Substitutions in a minibinder for a MarR-type protein

The target is an HTH marR-type domain-containing protein.

Target sequence: MEKYKSIDHQLRATWQTVAKMYNEQAVKHDSTMATAFVLLNIDKVKGTPSTALGPLMGMEPTSLSRILKNMEDKGAISREKNPEDGRSVIIKLTAYGKEMRAISKGHVIQFNDTVMHHVTEKDLEGFFKVTSAINKLIATKEIYKEISKKAV

Starting binder: QDLNDLNGHDALMIVAELIEENDYTLKESLKFLKKQAKKTKGDVSDTLEVGAAFVKKYVKENGLDEEEVTSSDVVAIIDAFFWTVWVGLLKSN

Co-folded model of the target and the binder:
Amino acid sequence: MEKYKSIDHQLRATWQTVAKMYNEQAVKHDSTMATAFVLLNIDKVKGTPSTALGPLMGMEPTSLSRILKNMEDKGAISREKNPEDGRSVIIKLTAYGKEMRAISKGHVIQFNDTVMHHVTEKDLEGFFKVTSAINKLIATKEIYKEISKKAV
Amino acid sequence: QDLNDLNGHDALMIVAELIEENDYTLKESLKFLKKQAKKTKGDVSDTLEVGAAFVKKYVKENGLDEEEVTSSDVVAIIDAFFWTVWVGLLKSN
Repeated sequence: MEKYKSIDHQLRATWQTVAKMYNEQAVKHDSTMATAFVLLNIDKVKGTPSTALGPLMGMEPTSLSRILKNMEDKGAISREKNPEDGRSVIIKLTAYGKEMRAISKGHVIQFNDTVMHHVTEKDLEGFFKVTSAINKLIATKEIYKEISKKAV
Repeated sequence: QDLNDLNGHDALMIVAELIEENDYTLKESLKFLKKQAKKTKGDVSDTLEVGAAFVKKYVKENGLDEEEVTSSDVVAIIDAFFWTVWVGLLKSN
């Protein structure tokens, strides 16, 4: 049975499909959702203190430590002494960790490029016009603007 | 089906569907996510744990009243987690 089609259903269903595809690509390159999220929270240039990473991710130390150990064992991160706090270390991306992040970013770019080349400019313009209209109506609070029902 | 036969993304999606189907409160949702993480291993366990942490942190950081967070809100926050990871990578330098 075909499900009811609505704007919100279509937005969620399509996004879910895209996110699943991204994850499948990440797995092929030795990455996971958890790994990708850790990589995103490590500052590419300075690294991130181990004591700050848990709070940034909302994670307890023991759970985060296990994930970081696995990532270190795979060669994606390294640990350096924190010059400002001897009780913590700086978690940094290795060359391999940076490569993992760049490959995942490339998958997102490729999705966008591929879709844009397989649809007409008119259809793509229409898609952005509709999504912009949705955002504008919400921002201006017109979706639930009082429409009189009192006469009923 | 056994969640360990899946990847972390698919496992978290199934758990989110169960949360909504059972109309779990925030507290029940977090407990369920953590329970499933303990029952599983590897990518699945890690993703369920990170997902639970993200939901908890999101509720706190956005000032949401924990007692008013619905099962649908939890599912929406899990969707935001997927977005944060993948679209965050696109926007990173």

All structures and binding effects described here come from computation, not measurement.

1. What does V50M do to predicted affinity? In the starting binder, our template until a design improves on it, V50 of helix 3 touches target A34, F37 and M59. Result: It leaves it about the same. Methionine keeps those partners and reaches target I67, but contacts fade elsewhere, perhaps cancelling the gain. The template stays.

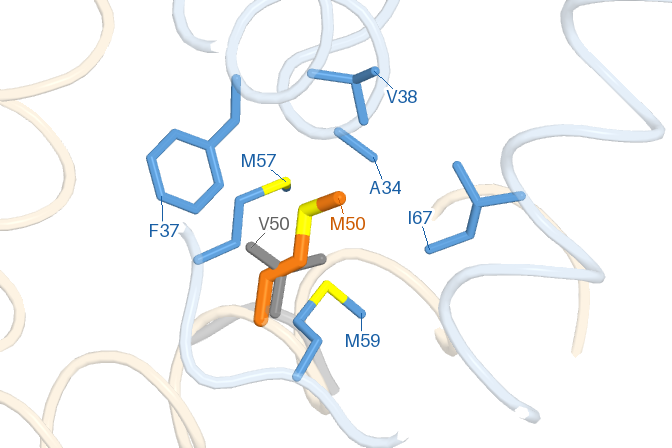
V50M near target A34, F37, M59 and I67, with the old side chain gray, the new one orange and target residues blue. Dashes in these pictures mark polar contacts in a single prediction; the discussion ignores those that don't recur across predictions.

2. Is the binder worse than the template after W83Y and L89F? In helix 4, W83 rests on target W15 and L89 on target R101. Result: No, it is predicted to bind better, and becomes the template. Y83 still meets W15, while F89 touches target A36, L40, R101, S104 and K105. The larger ring plausibly fills a hollow, though neither substitution is tested alone.

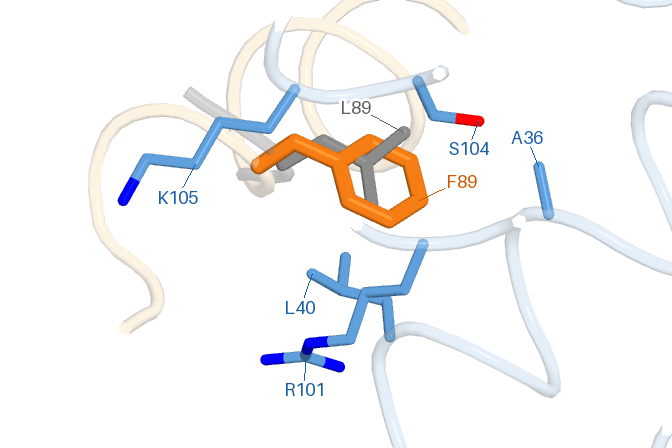
L89F among target A36, L40, R101, S104 and K105.

3. Does T47M reduce the binder's hold? T47, in helix 3, lies against target M33. Result: Yes, the predicted hold is reduced, so T47 stays. Methionine finds no partner beyond M33, and binder W86 loses target A19. These contacts do not clearly explain the decline.

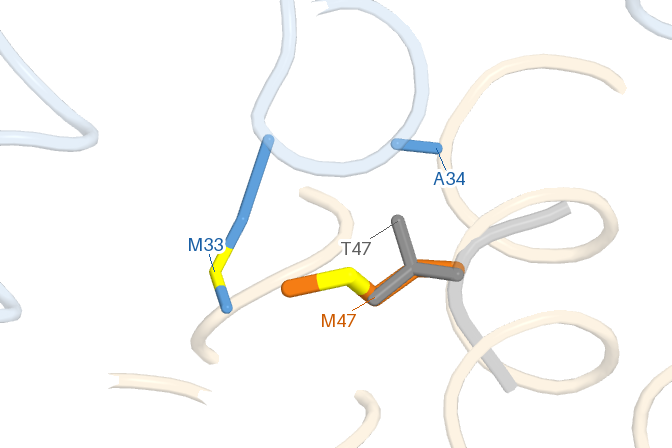
T47M beside target M33 and A34.

4. Does binding survive E49A and L90M intact? E49, in helix 3, hydrogen-bonds to target S63, and L90, in helix 4, touches target V108. Result: Yes, predicted binding is about the same, and the template stays. A49 makes no lasting contact, while M90 adds target K105 and I109. Either both changes matter little or they offset each other.

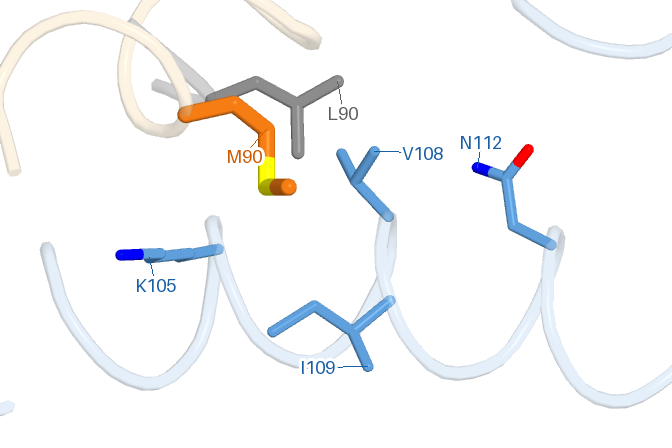
L90M near target K105, V108, I109 and N112.

5. How do N7Q and A53V rate as a modification? Binder loop residue N7 hydrogen-bonds to target N23, and A53, in helix 3, sits against target G58 and M59. Result: Most likely harmful to predicted binding, so neither is kept. Q7 trades the hydrogen bond for contact with target V27. V53 touches only G58, which binder K57 loses. The missing bond or crowding by branched valine could be responsible.

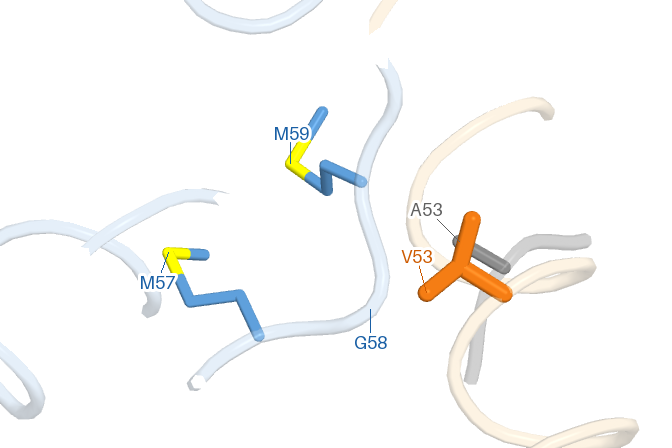
A53V beside target M57, G58 and M59.

6. What does D10F do to predicted affinity? D10, in helix 1, forms a salt bridge with target K20. Result: It reduces it sharply, and D10 stays. The complex can no longer be modelled reliably, so new contacts are unknown. Replacing lysine's charged partner with a bulky, uncharged ring is a plausible cause.

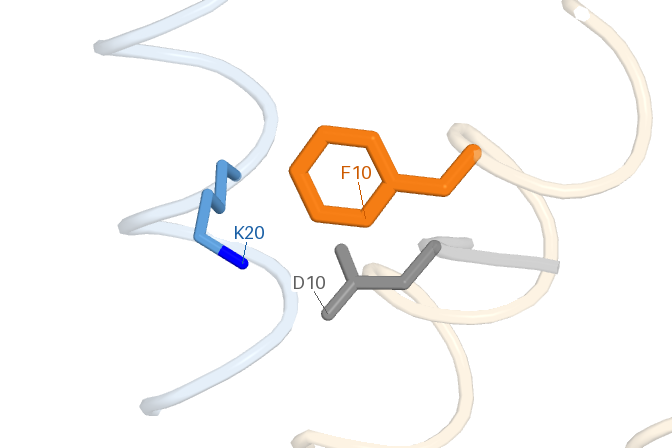
D10F near target K20, with the variant laid onto the earlier design's pose.

7. Is the binder worse than the template after E49I and D79R? E49 hydrogen-bonds to target S63, and D79, in helix 4, forms a salt bridge with target R12. Result: Yes, it is predicted to bind worse, and both are dropped. I49 only grazes the target. R79 hydrogen-bonds to target Q16 but brings a positive charge close to R12, and binder H9 and W86 lose target A19. Repulsion is a likely cause, though the pairing leaves this unproven.

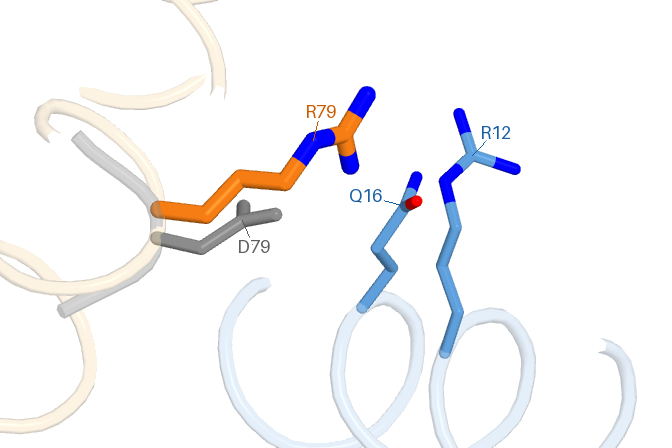
D79R near target R12 and Q16.

8. Does D46W loosen the binder's hold? D46, in helix 3, forms a salt bridge with target R66 and touches target I67. Result: Yes, the predicted hold weakens, so D46 stays. Tryptophan meets target I67 and N70, and binder D43 gains a hydrogen bond to target T32. Apparently these do not repay the lost charge pair.

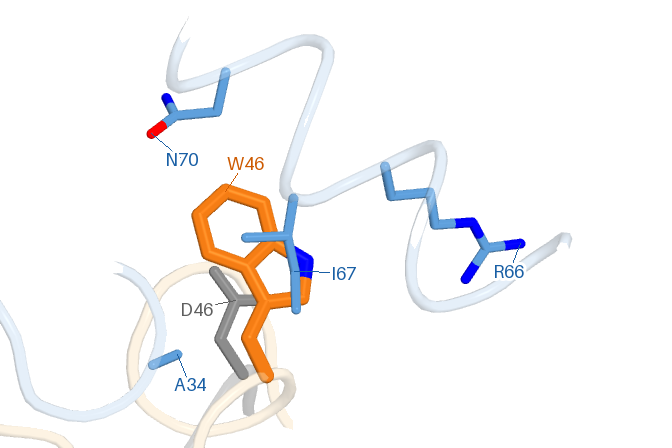
D46W among target A34, R66, I67 and N70.

9. Does binding survive W86V intact? W86, in helix 4, nestles among target A19, Y22, N23, A26, M33 and A36. Result: No, predicted binding weakens greatly, and W86 stays. Valine touches target W15, Y22 and V108, while binder T47 and F81 lose target M33 and binder V87 loses W15. The large ring probably fills a pocket and seats the surrounding interface in a way valine cannot.

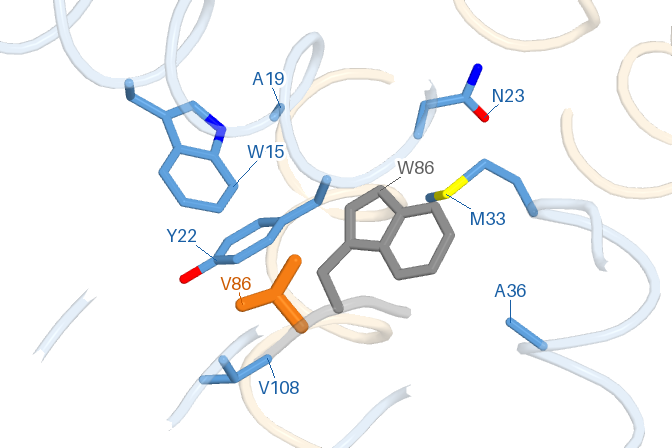
W86V among target W15, A19, Y22, N23, M33, A36 and V108.

10. How does D79E rate as a modification? D79 pairs with the positive charge of target R12. Result: Most likely beneficial to predicted binding, and this design becomes the template. Glutamate keeps the salt bridge, lies against R12 and hydrogen-bonds to target Q16, although binder W86 loses target A19. An extra carbon seems to extend the acid's reach while preserving the charge match.

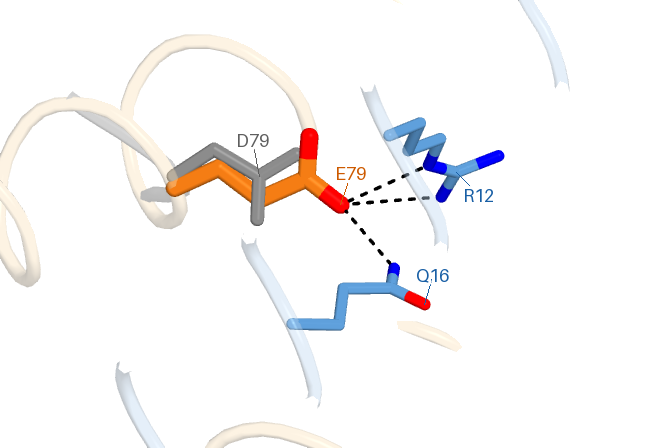
D79E near target R12 and Q16.

11. What does A53G do to predicted affinity? The methyl group of A53 faces target G58 and M59. Result: It leaves it largely alone, and the template stays. Glycine only brushes target M57 and G58. Nearby, binder K56 pairs with target E60, and binder K57 hydrogen-bonds to the backbone of target L56, which may compensate.

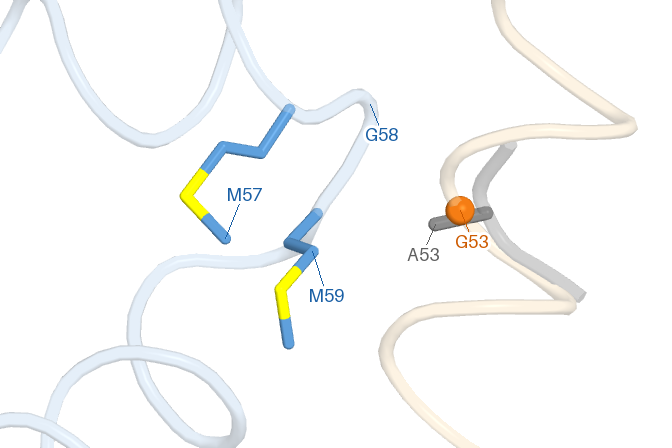
A53G beside target M57, G58 and M59.

12. Is the binder worse than the template after E49D? E49 hydrogen-bonds to target S63. Result: No, it is predicted to bind about the same, so E49 stays. The shorter acid forms a salt bridge with target R66 instead, apparently an even exchange of polar contacts.

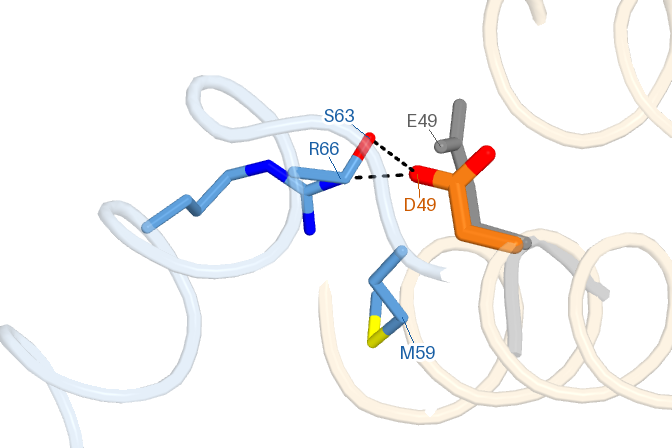
E49D near target M59, S63 and R66.

13. Does F81K reduce the binder's hold? F81, in helix 4, presses against target M33 and F37. Result: Yes, the predicted hold is greatly reduced, and lysine is not kept. K81 finds no stable partner, and binder V85 and W86 both lose M33. A charged group probably suits this oily patch poorly, unsettling its neighbours too.

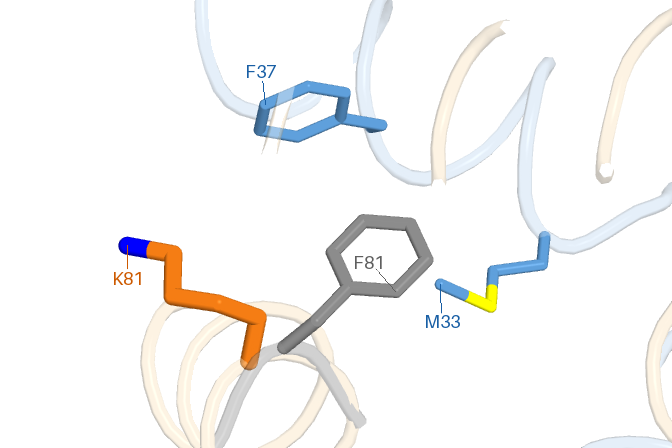
F81K near target M33 and F37.

14. Does binding survive F81M intact? The template's F81 ring again starts against target M33 and F37. Result: Yes, and it is predicted to improve, making this the template. M81 touches only M33, which binder F82 loses, but binder V50 gains M33, binder F89 gains target L39, and binder E49 settles against target S63. A flexible, nonpolar side chain may let its neighbours fit better without introducing lysine's charge.

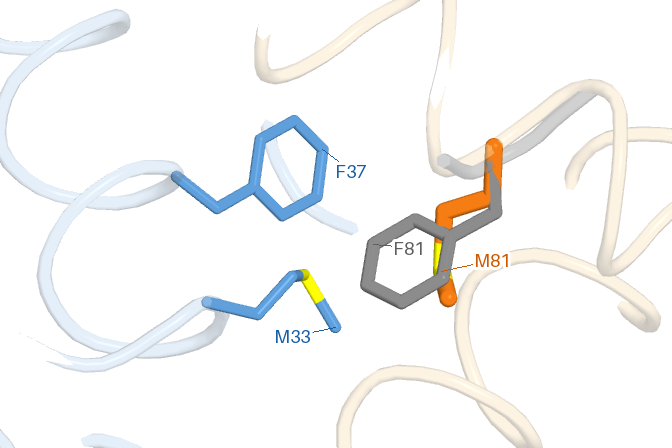
F81M near target M33 and F37.

15. How does F89M rate as a modification? F89 touches target A36, L39, L40, R101, S104 and K105. Result: Most likely neutral for predicted binding, so F89 stays. Methionine keeps all but L39, while binder S92 loses a hydrogen bond to R101. The site seems to accept a long nonpolar side chain about as well as a ring.

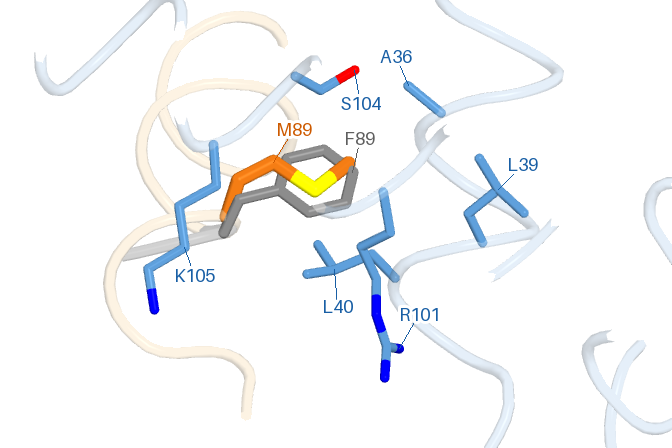
F89M among target A36, L39, L40, R101, S104 and K105.

16. What does E49Y do to predicted affinity? E49 now both rests on and hydrogen-bonds to target S63. Result: It leaves it about the same, and the template stays. Tyrosine touches S63 without the hydrogen bond, and elsewhere binder E20 pairs with target R12. Together with E49D, this suggests a tolerant position.

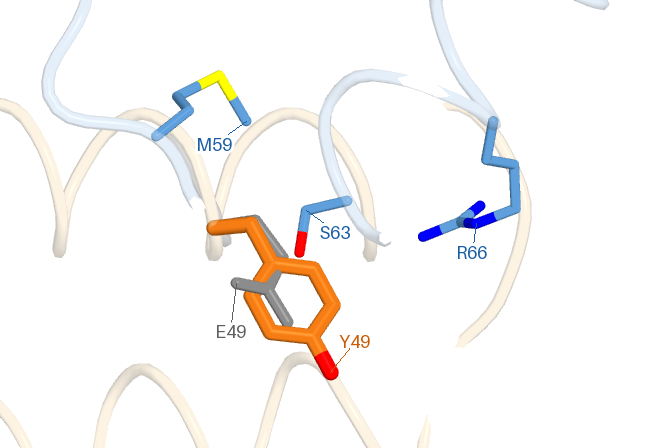
E49Y near target M59, S63 and R66.

The best design overall is design 14, which carries D79E, F81M, W83Y and L89F. It is predicted to bind far better than the starting binder, with a confidently modelled interface.

Final binder: QDLNDLNGHDALMIVAELIEENDYTLKESLKFLKKQAKKTKGDVSDTLEVGAAFVKKYVKENGLDEEEVTSSDVVAIIEAMFYTVWVGFLKSN

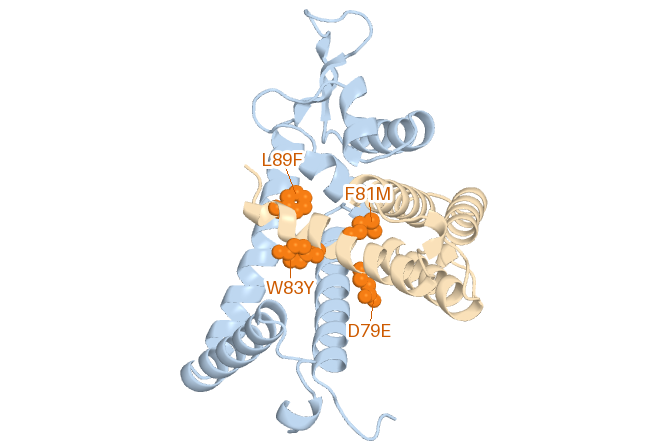
The whole final complex, with the target pale blue, the binder pale orange and side chains that differ from the start as orange spheres.

For this target, the predictions favor a nonpolar core built on binder helix 4. They favor tryptophan at 86, among target Y22, N23, A26, M33 and A36; methionine at 81, against target M33; and phenylalanine or methionine at 89, near target L40 and R101. Around that core they favor acids facing the target's positive residues: binder D10 with K20, D46 with R66, and E79, in preference to aspartate, with R12 and Q16.

Binder position 49 appears permissive, 50 accepts valine or methionine, and 53 accepts alanine or glycine. The predictions argue against shrinking W86 to valine, putting lysine at 81 or methionine at 47, and replacing the acids at 10 or 46 with aromatic rings. Arginine at 79, valine at 53 and glutamine at 7 also merit caution, though each appears only alongside another substitution.